User: How does a binder grip a site made mostly of beta strands, where greasy side chains lie among charged ones? The target is a DUF4177 domain-containing protein, and the binder is a nanobody.

Target: MLKWEYALLVRRRQAATTDVGWEVVFVWYGPDGSMVDVTPYGDTALAHLNRAGDQGWELVAMSEDPSLPGNNELHRYHLKRPKAVTPPPRQRMRAGGRPRRTISG

Starting nanobody: EVQLVESGGGVVQPGGSLRLSCAASGSTSNIFSMYWYRQAAGIERELIATISLSGRANYVDSVKGRFTISRDNSENTMYLQMNSLRAEDTGLYYCAAERLLPTSVNMYWGQGTLVTVSS

Folding the sequences together gives this model.
Amino acid sequence: MLKWEYALLVRRRQAATTDVGWEVVFVWYGPDGSMVDVTPYGDTALAHLNRAGDQGWELVAMSEDPSLPGNNELHRYHLKRPKAVTPPPRQRMRAGGRPRRTISG
Amino acid sequence: EVQLVESGGGVVQPGGSLRLSCAASGSTSNIFSMYWYRQAAGIERELIATISLSGRANYVDSVKGRFTISRDNSENTMYLQMNSLRAEDTGLYYCAAERLLPTSVNMYWGQGTLVTVSS
Repeated sequence: MLKWEYALLVRRRQAATTDVGWEVVFVWYGPDGSMVDVTPYGDTALAHLNRAGDQGWELVAMSEDPSLPGNNELHRYHLKRPKAVTPPPRQRMRAGGRPRRTISG
Repeated sequence: EVQLVESGGGVVQPGGSLRLSCAASGSTSNIFSMYWYRQAAGIERELIATISLSGRANYVDSVKGRFTISRDNSENTMYLQMNSLRAEDTGLYYCAAERLLPTSVNMYWGQGTLVTVSS
């Protein structure tokens, strides 16, 4: 039986001690609502979306909170993935489990 | 609702040390970043230090090397260790916390604790 679980990636400006007075942070809310600071793992929303994709997450919606300029801007990325069917009684078989090819450039 | 209570302010001589505390209570599960601000008489409140949920800290140049921000997430408490205090550090010190919910962002402020550096 296919079930879905959901997560939320938030990109947020917040107050900072930098010359510009703000910084961008990334926050991950998992399916249980737990909040994780993921800012160290990437500088862009795209980087975080690709990291989530590596873990099976699909972007399903985006919303922007049109907040006050400068320090309340917030972007939300809603994601889903198939929920594991009851603690797996056996290992799920991966189709095409070859190492990724690297393109030199 | 989040309530913040500062403590540890007082009168100290130049070169001395103080440790400020900020205890958070109420709906604390989504507090993401916490901040120390200070306000000297007649000027705007200034941000002096930040700390993220993961413990990443940042400081303005005027306090860098002298002040250390830290937090204990299990106690919902933030600290500011202030060393080598100077007269210009005199002011009212506020803690602030940002509660980051999926649907909203709220900023909460303490009442402030007074630090006086004088001989």

Reply: It has to cover the nonpolar surface while giving the charges partners. At the start, the nanobody's Phe32 lies across the target's Val25, Val27, Met35 and Asp37, while its Arg56 and Glu98 form salt bridges with target Glu23 and Arg12, respectively. Numbering is sequential along each chain. All structures and outcomes here are computed, not measured, and may be mistaken. Each variant is compared with the template, the best design so far.

User: Is the nanobody stronger, weaker or unchanged with isoleucine in place of Asn30?

Reply: Predicted weaker. This CDR1 asparagine only grazes the target's Tyr29 and Met35. The variant has no reliable pose, so contacts cannot explain the loss.

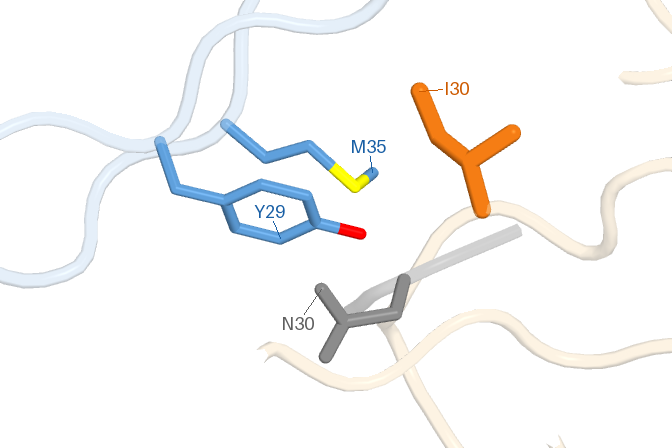
Isoleucine in place of Asn30 near target Tyr29 and Met35, with the old side chain gray, the new one orange and target residues blue. Only one of the repeated predictions is pictured each time, with dashes for its possible hydrogen bonds; only those that persist from model to model count as bonds in the text.

User: True or false: lysine in place of Phe32, with aspartate in place of Glu98, would favor binding.

Reply: False; predicted binding is far weaker, and the pose is uncertain. Lysine brings charge to a largely nonpolar patch, and the shorter aspartate in CDR3 may not reach target Arg12. Either could be responsible.

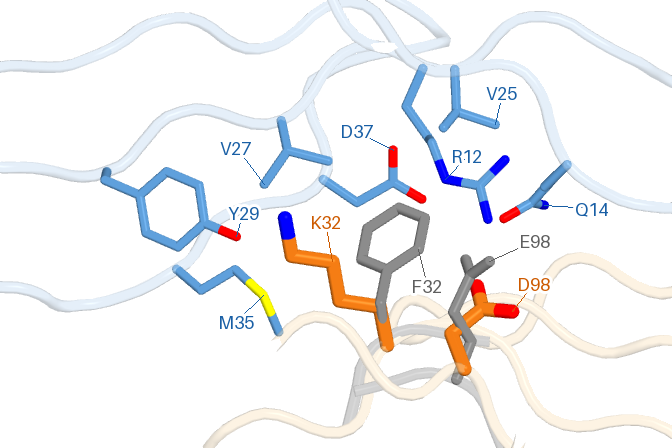
Lysine in place of Phe32 and aspartate in place of Glu98, overlaid on the template's pose near target Arg12, Val25, Val27 and Met35.

User: Is the effect of arginine in place of Ile31, with lysine in place of Arg56, positive, negative or null?

Reply: Strongly negative, as modelled. Ile31 in CDR1 only brushes target Met35, while Arg56 in CDR2 pairs with target Glu23. Lysine keeps the charge but may miss arginine's reach, though without a dependable pose or separate tests, blame stays open.

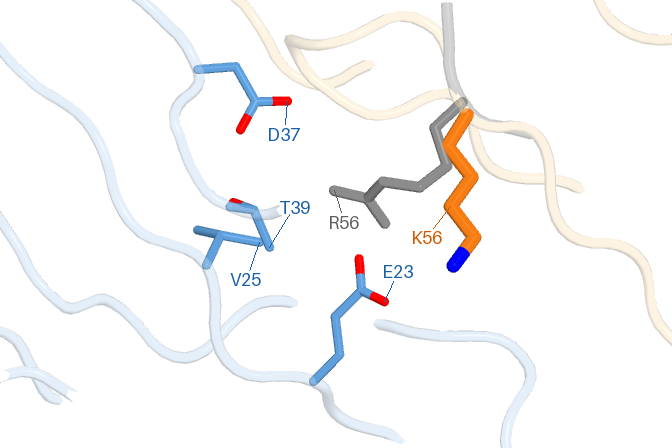
Lysine in place of Arg56, overlaid on the template's pose near target Glu23, Asp37 and Thr39.

User: Stronger, weaker or unchanged with leucine in place of Val105?

Reply: Weaker, by prediction. This CDR3 valine rests against target Arg12. Leucine may be too bulky there, but its placement is unresolved.

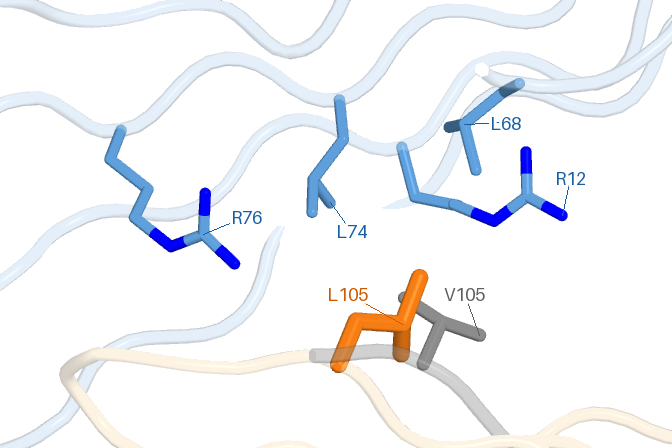
Leucine in place of Val105, near target Arg12, Leu68, Leu74 and Arg76.

User: Would aspartate in place of Thr103 favor binding?

Reply: No, it is expected to disfavor it. Thr103 in CDR3 skims target Arg76, so an acid looks plausible, but no trustworthy pose emerges to show a salt bridge or explain the decline.

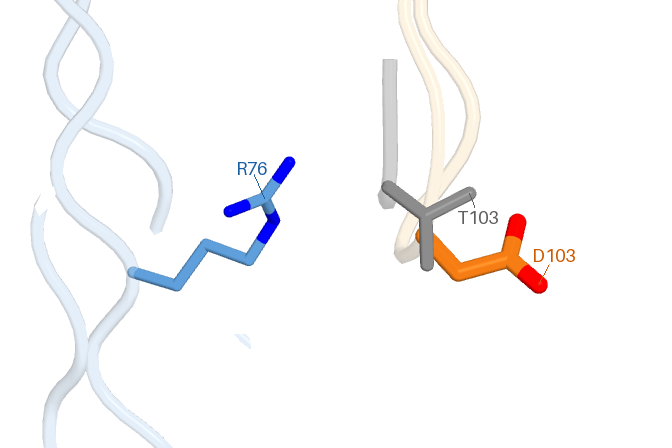
Aspartate in place of Thr103, near target Arg76.

User: Positive, negative or null for threonine in place of Ser52?

Reply: Positive, in the prediction, and this becomes the template. The CDR2 serine hardly reaches target Asp37, whereas threonine hydrogen-bonds to it, perhaps because the added methyl orients the hydroxyl. The nanobody's Arg56 also gains contact with target Thr39, and its Val105 with target Leu68.

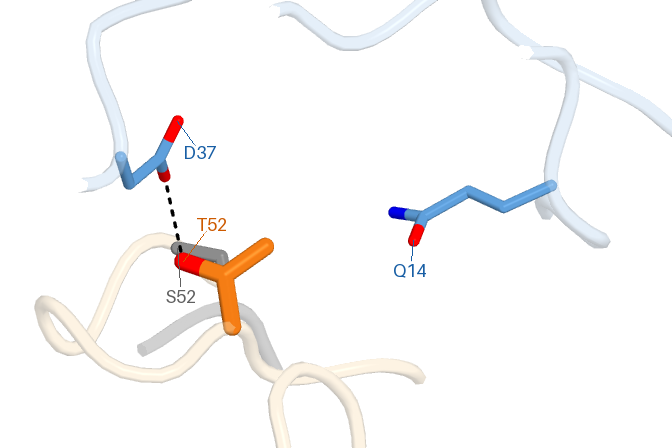
Threonine in place of Ser52, near target Gln14 and Asp37.

User: How would you sort tryptophan in place of Pro102?

Reply: As a weaker predicted binder. The CDR3 proline nestles against the target's Leu8 and Tyr29. Tryptophan keeps the former contact and a backbone hydrogen bond to target Arg76, but loses the tyrosine. Proline's compact, rigid ring probably fits better.

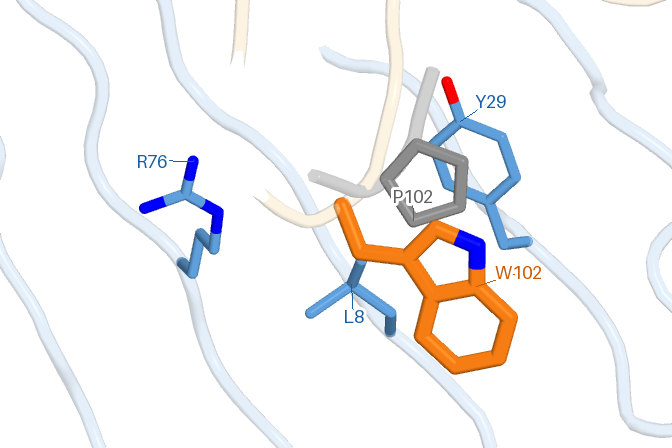
Tryptophan in place of Pro102, near target Leu8, Tyr29 and Arg76.

User: True or false: isoleucine in place of Leu100, with threonine in place of Ser104, would help.

Reply: False; computed binding weakens. In CDR3, isoleucine keeps leucine's contact with target Arg12 and its backbone bond to target Tyr29, but loses target Val27. Threonine gives up serine's faint touch on target Arg76. Branching near the backbone may suit this loop poorly, though neither edit is isolated.

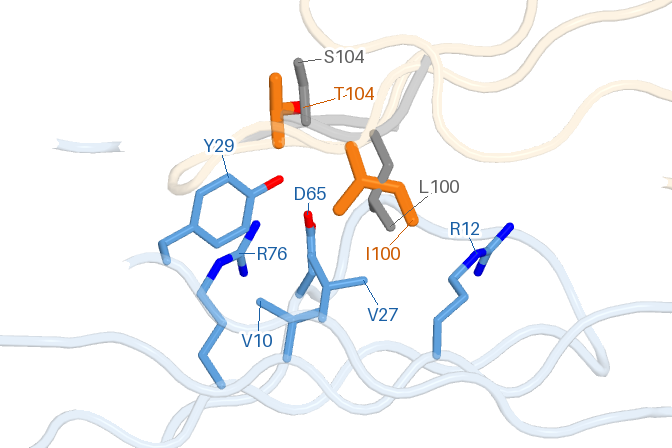
Isoleucine in place of Leu100 and threonine in place of Ser104, near target Arg12, Val27, Tyr29 and Arg76.

User: What is the effect of tyrosine in place of Asn30, with alanine in place of Val105?

Reply: Positive for predicted affinity, and both are carried forward. Tyrosine lies against the target's Tyr29 and Met35, which asparagine only grazes, and hydrogen-bonds to the backbone of target Gly33. Alanine gives up target Leu68, and the nanobody's Leu100 loses target Val27, while its Leu53 gains target Met35. A ring with a polar tip plausibly offers what isoleucine at position 30 cannot, but the gain belongs to the pair.

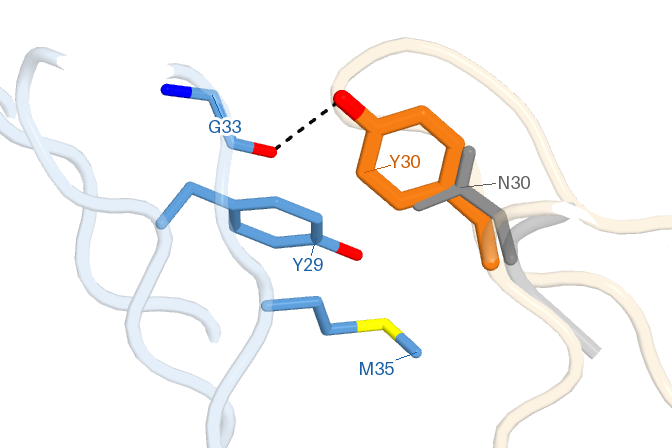
Tyrosine in place of Asn30, near target Tyr29, Gly33 and Met35.

User: Stronger, weaker or unchanged with isoleucine in place of Leu53?

Reply: Stronger, as computed, so the template takes it. This CDR2 position actually loosens its contact with target Met35, so local packing does not explain the gain. A new hydrogen bond from the nanobody's Arg56 to target Thr39 may contribute.

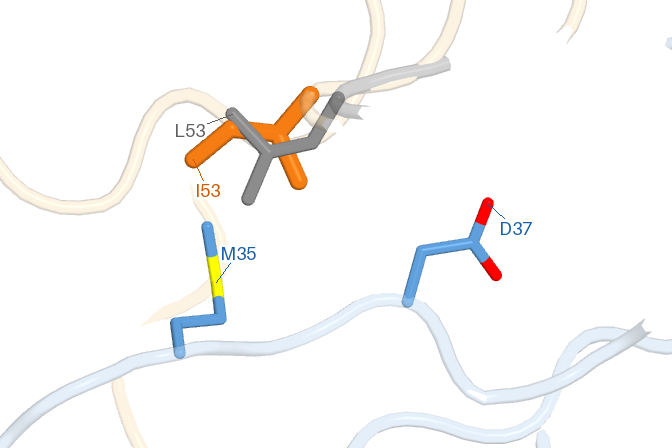
Isoleucine in place of Leu53, near target Met35 and Asp37.

User: Would glycine in place of Ser54, with alanine in place of Tyr59, favor binding?

Reply: Yes, by prediction, and both CDR2 edits join the template. Glycine forfeits serine's hydrogen bond to target Asp37, while position 59 just brushes target Thr17 either way. The nanobody's Arg56 now reaches target Pro40, possibly because a more flexible loop settles differently.

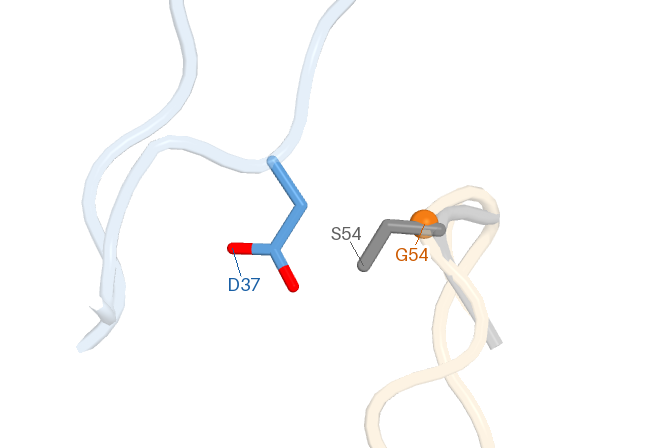
Glycine in place of Ser54, near target Asp37.

User: Positive, negative or null for glycine in place of Leu101?

Reply: Strongly negative in the model. Both residues only skim target Tyr29, yet the nanobody's Tyr30, Tyr35 and Thr52 lose packing against target Gly33, Ala15 and Asp37, respectively. These distant losses suggest that the CDR3 leucine supports the shape of the binding surface.

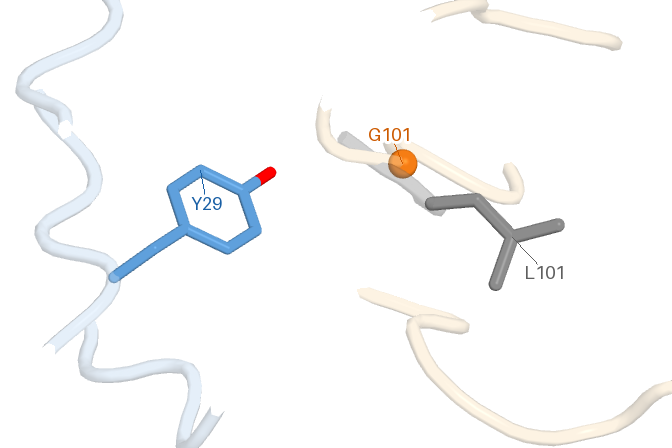
Glycine in place of Leu101, near target Tyr29.

User: Where does proline in place of Asn58 fall?

Reply: Among the weaker predicted binders. Either residue makes only glancing contact with target Thr17, but the nanobody's Arg56 loses target Pro40. Proline may constrain the CDR2 backbone unfavorably.

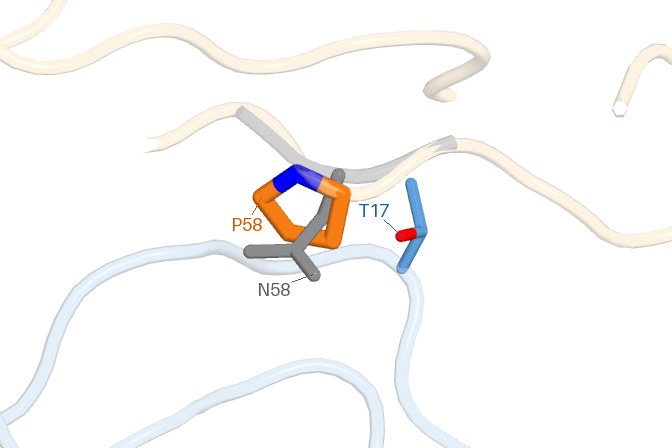
Proline in place of Asn58, near target Thr17.

User: True or false: serine in place of Asn58 would favor binding.

Reply: False; predicted binding is about the same, and the template keeps asparagine. Serine adds a hydrogen bond to target Thr17, which may merely replace one with water.

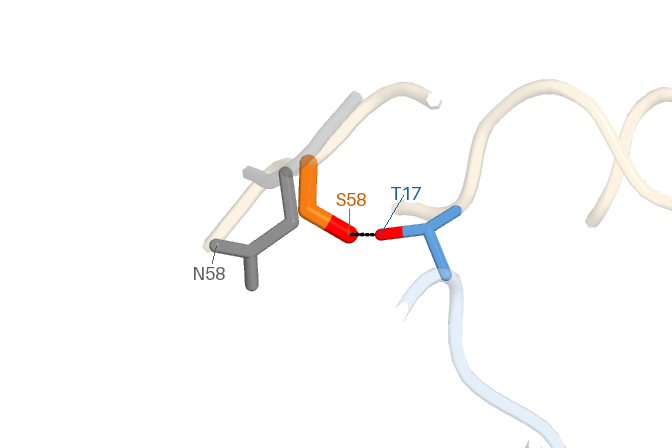
Serine in place of Asn58, near target Thr17.

User: Which way does aspartate in place of Thr50 move affinity, if at all?

Reply: Sharply down, as predicted. The CDR2 threonine lightly touches the target's Ala15, Ala16 and Thr17. Aspartate hydrogen-bonds to the backbone of that Thr17 but sits close to target Glu23, and repulsion probably outweighs the bond. The nanobody's Tyr30 also loses packing against target Gly33.

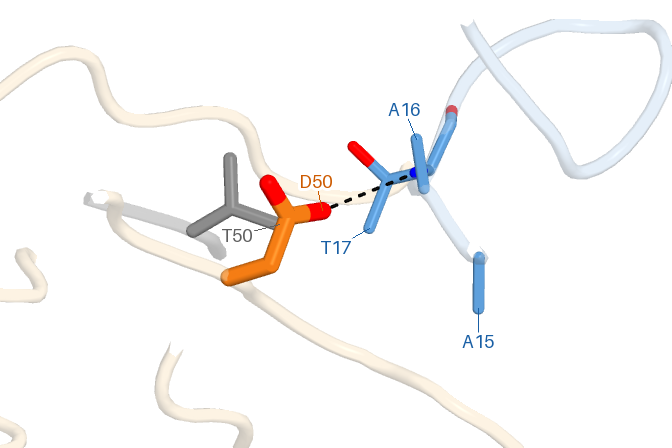
Aspartate in place of Thr50, near target Ala15, Ala16 and Thr17.

User: Stronger, weaker or unchanged with alanine in place of Phe32 and asparagine in place of Ile53?

Reply: Far weaker, by prediction. Phenylalanine spans the target's Gln14, Val25, Val27, Met35 and Asp37, of which alanine retains only Met35. Asparagine still contacts that methionine and bonds to its backbone, while the nanobody's Arg56 loses target Pro40. The missing ring is a likely cause, though the edits are not separated.

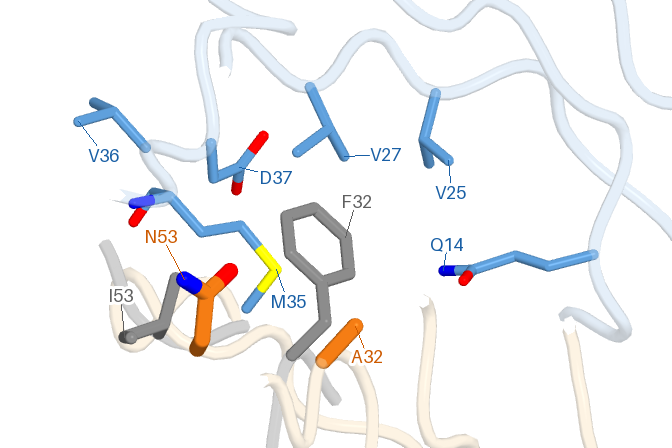
Alanine in place of Phe32 and asparagine in place of Ile53, near target Val25, Val27, Met35 and Asp37.

User: Which design comes out best?

Reply: The one with tyrosine in place of Asn30, threonine in place of Ser52, isoleucine in place of Leu53, glycine in place of Ser54, and alanine in place of both Tyr59 and Val105. Its predicted binding is far better than the start's, with a confidently modelled interface.

Its sequence: EVQLVESGGGVVQPGGSLRLSCAASGSTSYIFSMYWYRQAAGIERELIATITIGGRANAVDSVKGRFTISRDNSENTMYLQMNSLRAEDTGLYYCAAERLLPTSANMYWGQGTLVTVSS

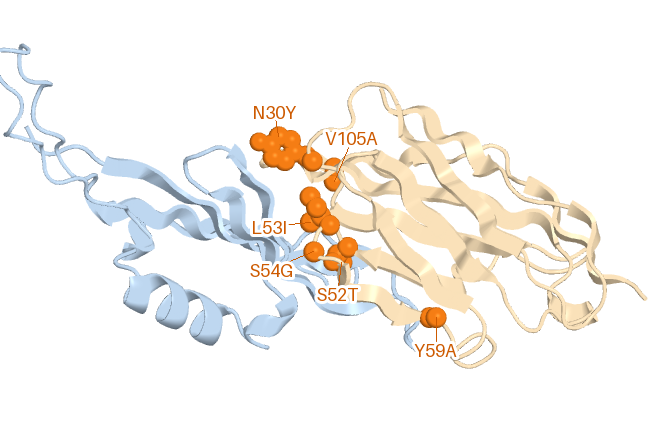
The whole final complex, with the target pale blue, the nanobody pale orange and side chains that differ from the start as orange spheres.

User: What does this target want from a binder?

Reply: The predictions favor aromatic rings in CDR1: Phe32 over the target's Val25, Val27 and Met35, and Tyr30 beside its Tyr29 and Gly33. In CDR2 they favor Thr52 bonding to target Asp37, Ile53 beside target Met35, and Arg56 pairing with target Glu23 and Asp37. In CDR3, Glu98 and Leu100 meet target Arg12, compact Pro102 meets target Tyr29, and Leu101 seems to brace the loop. Framework Leu47 and Val60 add nonpolar contact around target Thr17.

They disfavor acids at binder positions 50 and 103, extra bulk at 102 and 105, proline at 58, glycine at 101, and the paired edits that remove Phe32 or Arg56. An added hydrogen bond alone does not ensure better predicted binding, particularly when it brings like charges together.